Edits to a minibinder against a SecDF head subdomain protein

The target was a SecDF P1 head subdomain domain-containing protein from Hyphomicrobiales, and the sequence used may represent just one domain of it. The binding site was made mostly of strands and loops, with hydrophobic side chains and prolines lying among charged residues.

Target sequence: MRTRQIFAAALLAGLLPTHALADMLALSLAEAETMFNEASQKWEVVIRLDDDSAKAFAQFTQVHLQQQIKVMVDGEVLVTPMIRSPIYGGPLPIGGSESQAKSQDLAERLKSGRAILTVAPAE

The starting design was a helical minibinder of 87 residues: MATEEERERERRKRLRFERLVLRKLRRRFREMVEREGLSEEERERLLERALRDARGAVAWAFLLDPDIDDPEEEADEIVEMVIRMLR

Here is the predicted structure of the unmutated complex.
């Protein structure tokens, strides 16, 4: 499926397939904390988007139904899920580590804005 | 055609799991309210938020792992996460 990319509502309604940076959506967080997940035995980082980012992410996931996206922290891809339904908010586990200290460090960097959560189409 | 049928099966599985999560959430939420003594207005507002959050968490969980081996355990994990982030 070859598709033209459509920029998020925060950008002008121009379609320029060579503008990969314009396809990225930065997400602001209301909360970020760590929680131990018994099934995976990892300290997961769980986030909540702020209201504006939750709306933007819902629109992003609606536009990219049945497409893969990249979920990244500071450009490092964490997962590439296939969007099967829109995401309207809620707590989102975005990764984890066996080290509580490493997970706490990521959560703190996300809360302070020193690390940036971004999403983009995978292609 | 197979892709459309597969999507419908996944949707039905997700909705069934969502119902399990919401049922467990309502039970755990009642326990929280009884323990903490919330006002009726606070209870209604928090319940609406909790239900919305749980639907989002279920949808997200299916993006990360559409094969849920233990629905009871996964539902308990989602409910715990939602309740803890209400505070």
């Amino acid at each position: 499926m070859r598709t033209r990319q459509i920029f998020a509502a925060a950008l002008l309604a121009g379609l320029l397939p060579t503008h990969a940076l314009a396809d990225m959506l930065a997400l602001s967080l209301a909360e970020a904390e760590t929680m131990f997940n018994e099934a995976s035995q990892k300290w997961e980082v769980v986030i909540r988007l702020d209201d504006d980012s939750a709306k933007a992410f819902a629109q992003f996931t609606q536009v990219h139904l049945q497409q893969q996206i990249k979920v990244m922290v500071d450009g490092e891809v964490l997962v590439t899920p296939m969007i099967r339904s829109p995401i309207y908010g809620g707590p989102l586990p975005i990764g984890g580590s066996e080290s509580q200290a490493k997970s706490q460090d990521l959560a703190e960097r996300l809360k302070s804005g020193r690390a940036i959560l971004t999403v983009a189409p995978a292609e | 055609m197979a892709t459309e049928e597969e999507r419908e099966r996944e949707r039905r599985k997700r909705l069934r799991f969502e119902r399990l999560v919401l049922r467990k959430l309502r039970r755990r939420f009642r326990e929280m309210v009884e323990r903490e003594g919330l006002s009726e207005e606070e209870r209604e507002r928090l319940l609406e938020r909790a239900l919305r959050d749980a639907r989002g968490a279920v949808a997200w969980a299916f993006l990360l792992d559409p094969d849920i081996d233990d629905p009871e355990e996964e539902a308990d994990e989602i409910v715990e996460m939602v309740i803890r982030m209400l505070r």

All the structures and binding effects described here were predicted by computation, and none was measured.

In the starting model, binder helix 2 placed D53 in a salt bridge with target R48, A57 against target P91, and W60 among target F57, I87 and L92. Further along, L63 lay against target I83, R84 and I87, and L64 against target V79. Binder helix 3 laid M81, V82, R84 and M85 across the region around target M35, V46 and P91, while E10 on helix 1 paired with the target's own R84. A script chose the edits, and each mutant was built from and compared with the best design so far, the incumbent.

The first mutant combined R7T, E10Q, G56S and M85W, and all told it was predicted to bind more weakly. Binder Q10 gave up the salt bridge to target R84, although S56 gained a hydrogen bond to the backbone of target Y88. On helix 3, W85 reached target I47 and P91 but left M35. Position 7 had no lasting contact either way, and no single edit could be blamed.

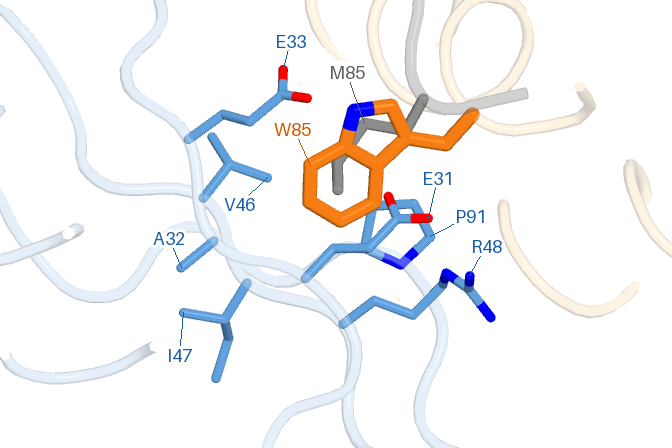
Binder edit M85W, with the old side chain in gray, the new one in orange, and target residues including E31, E33, V46, R48 and P91 in blue. Throughout, dashed lines are the polar contacts of just the one model drawn; a bond that most other predictions lack is treated as absent in the text.

Against the incumbent, E10V, D53N, G56L and L63E together lost heavily on predicted binding. The mutant could not be placed reliably on the target. Both salt-bridging acids had gone, and a charge had replaced the leucine beside target I83 and I87, so there were several plausible causes.

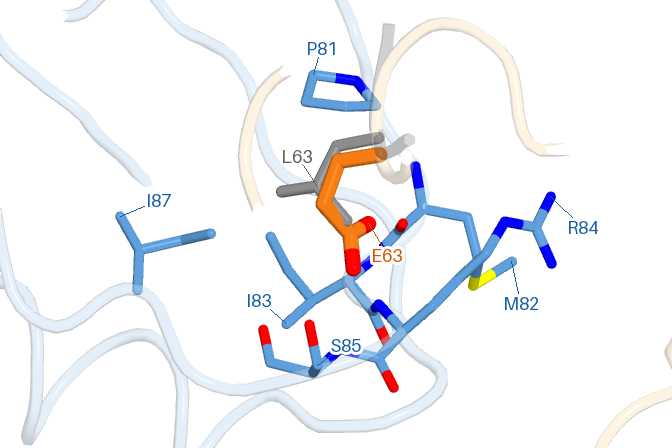
Binder edit L63E, laid onto the earlier design's pose, near target P81, I83, R84 and I87.

The model said that V82M with M85V greatly weakened the interface, and it found no dependable binding position. Binder V82 had rested on target P91, while M85 had stretched across target E31, E33, M35, V46 and R48. A short, branched valine probably could not cover that span, though the longer residue at binder position 82 may also have fitted poorly.

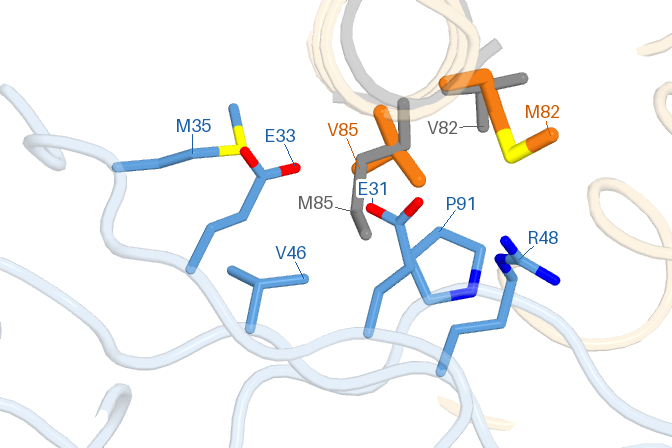
Binder edits M85V and V82M with target E31, E33, M35, V46, R48 and P91.

Relative to the incumbent, R7F, R49M, D53L and V82M were predicted to strongly disfavor complex formation. The docking became uncertain. Removing binder R49 might have eased repulsion from target R48, but D53L also removed the acid that had paired with that arginine. V82M, shared with the previous mutant, was another suspect.

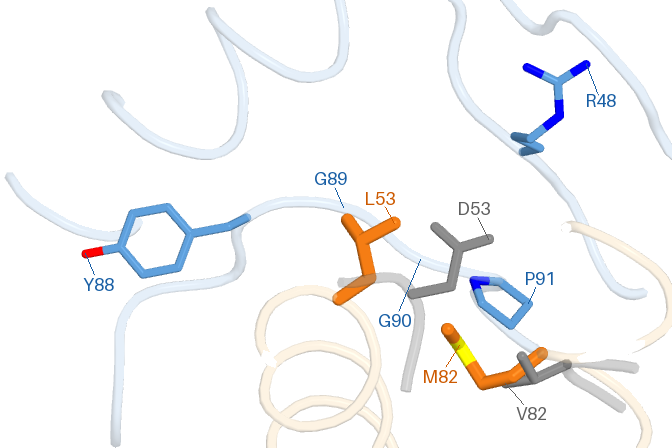
Binder edits D53L and V82M beside target R48, Y88, G89, G90 and P91.

All told, the single mutant R14I was computed to bind more weakly. Neither side chain at this helix 1 position held a steady contact with the target. Elsewhere, binder L63 picked up target P81 and binder M85 lost target E31, shifts that did not really explain the result.

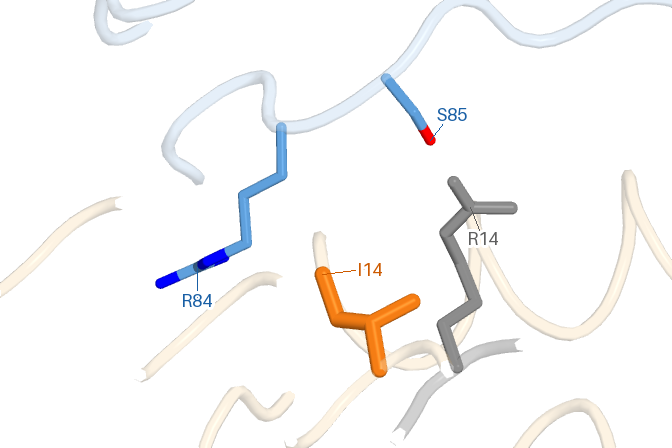
Binder edit R14I with target R84 and S85.

The mutant carrying E10K, F62W, E73D and R84M roughly tied with the incumbent on predicted binding and was not kept. Binder M84 stayed on target M35 and added E33, while binder positions 62 and 73 lost only glancing contacts. K10 made no salt bridge, which suggested that the pairing with target R84 was either dispensable or compensated for.

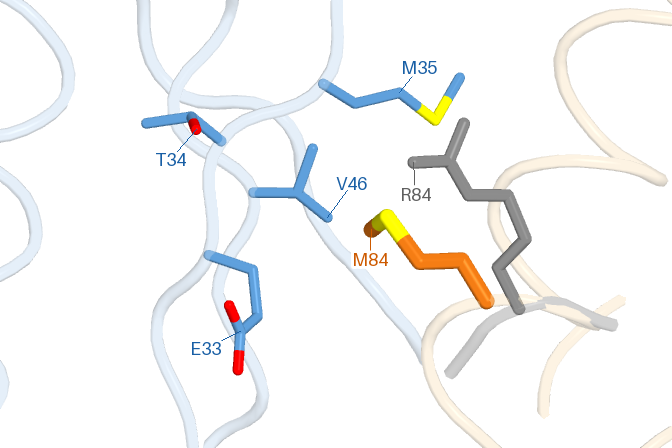
Binder edit R84M beside target E33, T34, M35 and V46.

According to the model, E10A, A59S, E73R and M81E together weakened the interface severely. No convincing complex emerged. Binder M81 had occupied a hydrophobic patch formed by target M35, V46, P91 and P93, and the cost of burying a carboxylate there seemed the likeliest cause, although that edit was not tested alone.

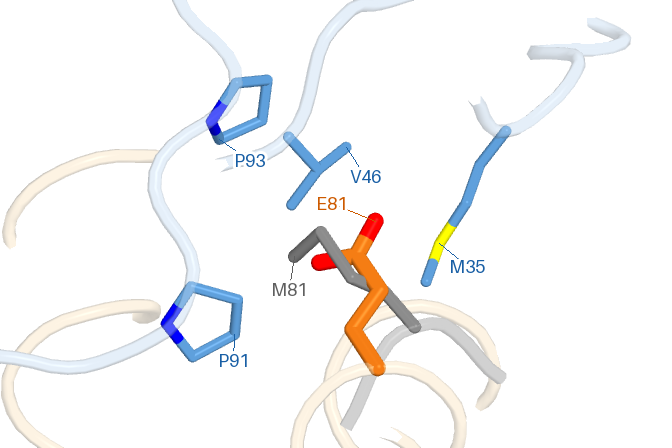
Binder edit M81E among target M35, V46, P91 and P93.

L64H seemed, in the prediction, to leave complex formation about unchanged, so the incumbent stayed. The histidine kept the leucine's contact with target V79 and added P81. Binder L63 also reached target P81 and binder P66 met target R84, while binder M85 lost target E31. There was apparently room for a ring at this end of helix 2.

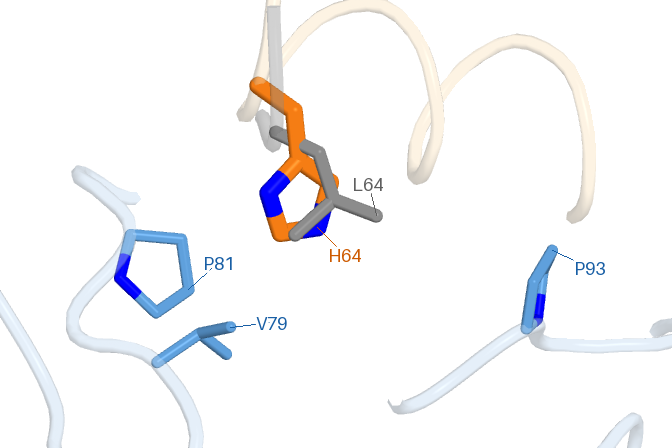
Binder edit L64H with target V79, P81 and P93.

Taken together, D53W and A59Y were predicted to make binding much weaker. Where the alanine had only brushed the target, Y59 hydrogen-bonded to the backbone of target R84 and S85 and leaned on I87. W53 still touched target R48, G90 and P91 but could not form the salt bridge, and binder V82 came off target P91. The added contacts perhaps could not repay the lost charge or the cost of fitting such large rings.

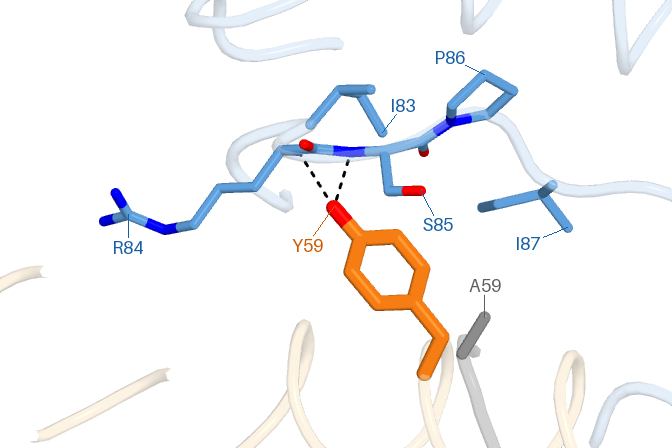
Binder edit A59Y beside target I83, R84, S85, P86 and I87.

Against the incumbent, R14I, R49A, D53R and M85R were expected to lose on binding by a wide margin. The model could not settle on an arrangement for the chains. Binder positions 53 and 85 had both contacted target R48, so arginines there may have been repelled, and R14I had already been unfavorable alone.

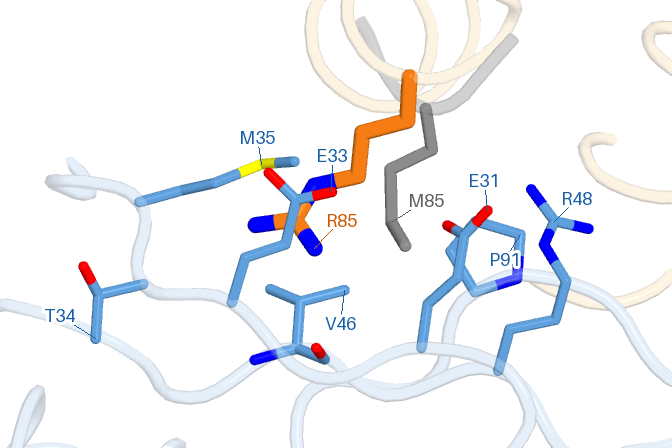
Binder edit M85R, laid onto the earlier design's pose, with target E31, E33, M35, V46 and R48.

The model had E10D with D53L weakening the interface greatly, again without a trustworthy placement. D10 kept its charge on a shorter arm, whereas L53 put a hydrophobic group where an acid had met target R48. Since an earlier mutant had tied despite a charge reversal at binder position 10, D53L looked the more probable cause.

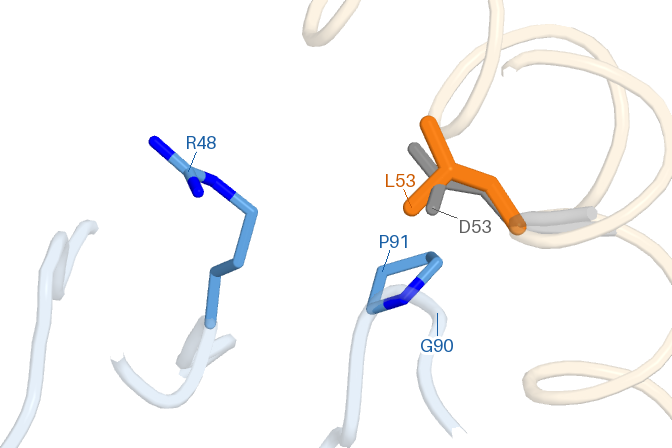
Binder edit D53L with target R48, G90 and P91.

Relative to the incumbent, A2P with E77H was predicted to favor complex formation, and both edits were carried forward. Binder E77 on helix 3 had only skimmed target F36 through A39. H77 packed against target M35 and N37 and hydrogen-bonded to E44, and binder E80 also settled onto target M35. Exchanging an acid for a hydrogen-bond donor near a target glutamate made chemical sense, but P2, which grazed target Q66 and R84, may have shared the credit.

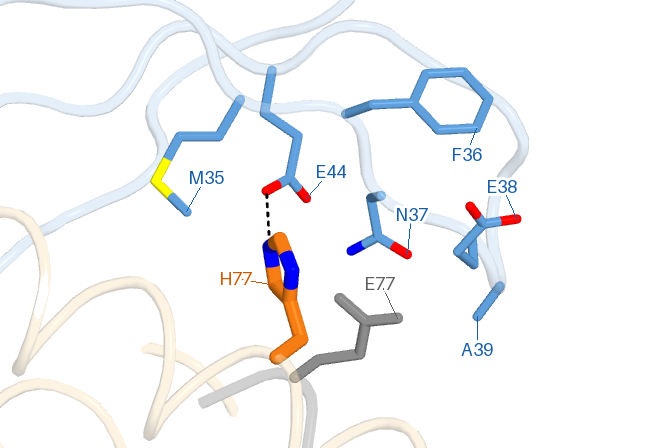
Binder edit E77H among target M35, F36, N37, E38, A39 and E44.

On balance, the E73Y and M81W mutant was computed to bind about as well as the new incumbent and was set aside. Binder E73 had by now come to rest on target E38 and A39, and Y73 stayed there, moving its hydrogen bond from the backbone of A39 to that of E38. W81 kept target M35, V46 and P91, lost P93, reached E33 and T34, and hydrogen-bonded to E44. The broader footprint brought no net gain.

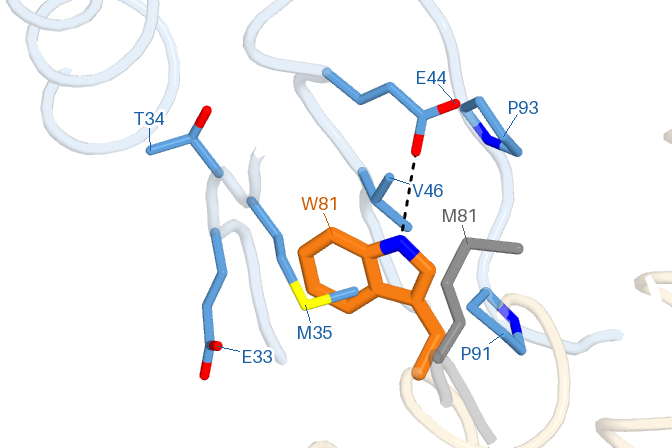
Binder edit M81W with target E33, T34, M35, E44, V46, P91 and P93.

W60Y with R84L lost to the incumbent on predicted binding. Y60 preserved the hydrogen bond to the backbone of target P93, but the smaller ring no longer reached target F57 or I87. Binder L84 remained on target M35 without the salt bridge that the arginine now made to target E33. Either loss could have accounted for the decline.

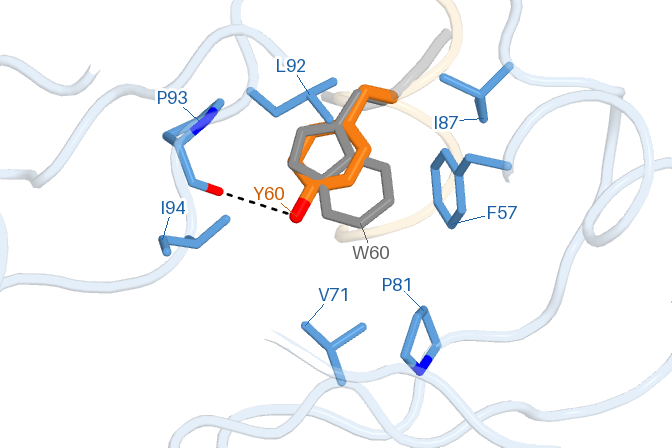
Binder edit W60Y among target F57, V71, P81, I87, L92 and P93.

In the model, E10Q, A59E, E73D and M81Y weakened the interface by a large margin. Y81 touched the same target residues as the methionine, and E59 gained a hydrogen bond to target S85. However, Q10 lost its pairing with target R84, the shorter D73 scarcely reached target E38 and A39, and binder A57 left target P91. These losses may have added up, but they did not clearly explain the size of the drop.

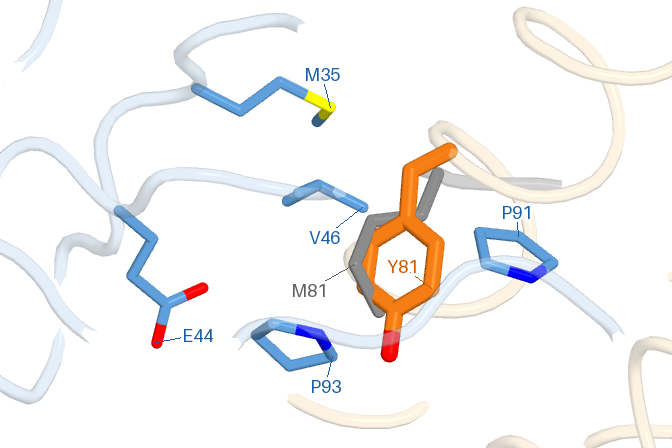
Binder edit M81Y with target M35, E44, V46, P91 and P93.

R26K was predicted to leave complex formation essentially unaffected and was not adopted on its own. This helix 1 position made no steady contact before or after, and the edit conserved its positive charge.

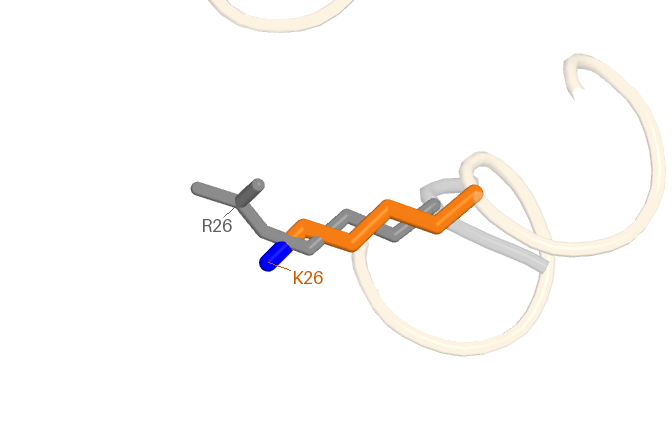
Binder edit R26K, with no target residue near enough to be drawn.

All told, the L64F mutant was predicted to bind more strongly, and it became the incumbent. F64 covered target P81 as well as V79. Nearby, binder F62 met target R84 and binder L63 traded target I87 for P81, while binder E73 slipped off target E38. Histidine had reached V79 and P81 without benefit, albeit in an earlier background, so the gain probably depended on the ring being nonpolar.

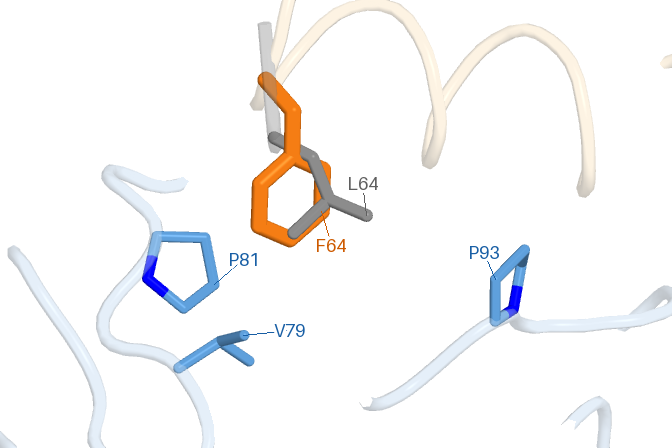
Binder edit L64F with target V79, P81 and P93.

Against that incumbent, R9E, E10N, R26K and L63S won on predicted binding, and all were kept. Binder L63 had packed on target P81, I83 and R84. S63 retained I83 and made backbone hydrogen bonds with target M82 and R84, as though the smaller residue let the main chains approach. N10 gave up the salt bridge and binder F62 its packing on target R84, while E9 and K26 had no steady contacts. Binder R7 and R14 gained target Q66 and S85 respectively, and binder D53 hydrogen-bonded to the backbone of target G90. The serine offered an attractive explanation, but no mutant isolated it.

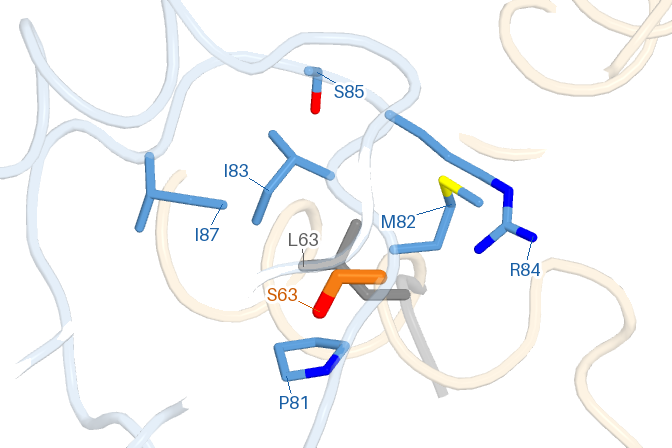
Binder edit L63S beside target P81, M82, I83, R84, S85 and I87.

That mutant was the best design overall, carrying A2P, R9E, E10N, R26K, L63S, L64F and E77H. It was predicted to bind far better than the start, with a confidently modelled interface.

Final sequence: MPTEEEREENRRKRLRFERLVLRKLKRRFREMVEREGLSEEERERLLERALRDARGAVAWAFSFDPDIDDPEEEADHIVEMVIRMLR

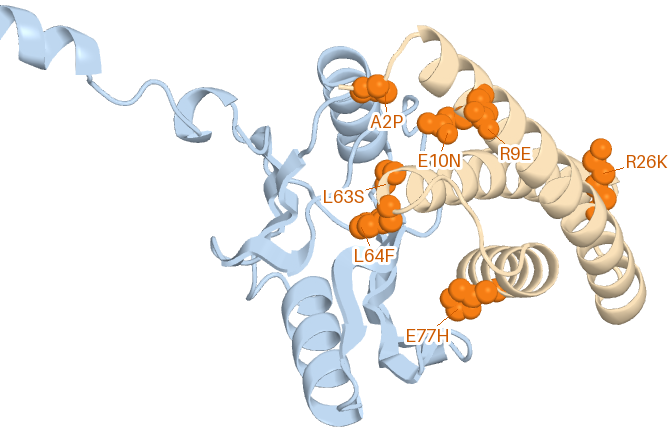
The whole final complex, with the target in pale blue, the binder in pale orange and the side chains that differ from the start as orange spheres.

The predictions favored an interface carried by binder helices 2 and 3. On helix 2, that meant tryptophan at 60 to reach target F57, I87 and L92 while bonding to the P93 backbone, and a nonpolar ring at 64 over target V79 and P81, the only gain traced to a single edit. A small residue at 63 probably helped by allowing backbone pairing. Aspartate was preferred at 53, beside target R48, G90 and P91. Every mutant that replaced it fared far worse, though always with other edits present, and since the final model showed a bond to G90 without the original salt bridge, its fit may have mattered as well as its charge.

On helix 3, the predictions favored histidine at 77 facing target E44, a hydrophobic residue such as methionine at 81 over target M35 and V46, valine at 82 on target P91, and a long, flexible methionine at 85. Binder R84 paired with target E33, but both it and the acid at binder position 10 could be replaced in some combinations. The changes to avoid, inferred from mutants with several edits, were replacing D53, shrinking W60, burying a charge at 81, lengthening V82, and putting a short, bulky or positively charged side chain at 85.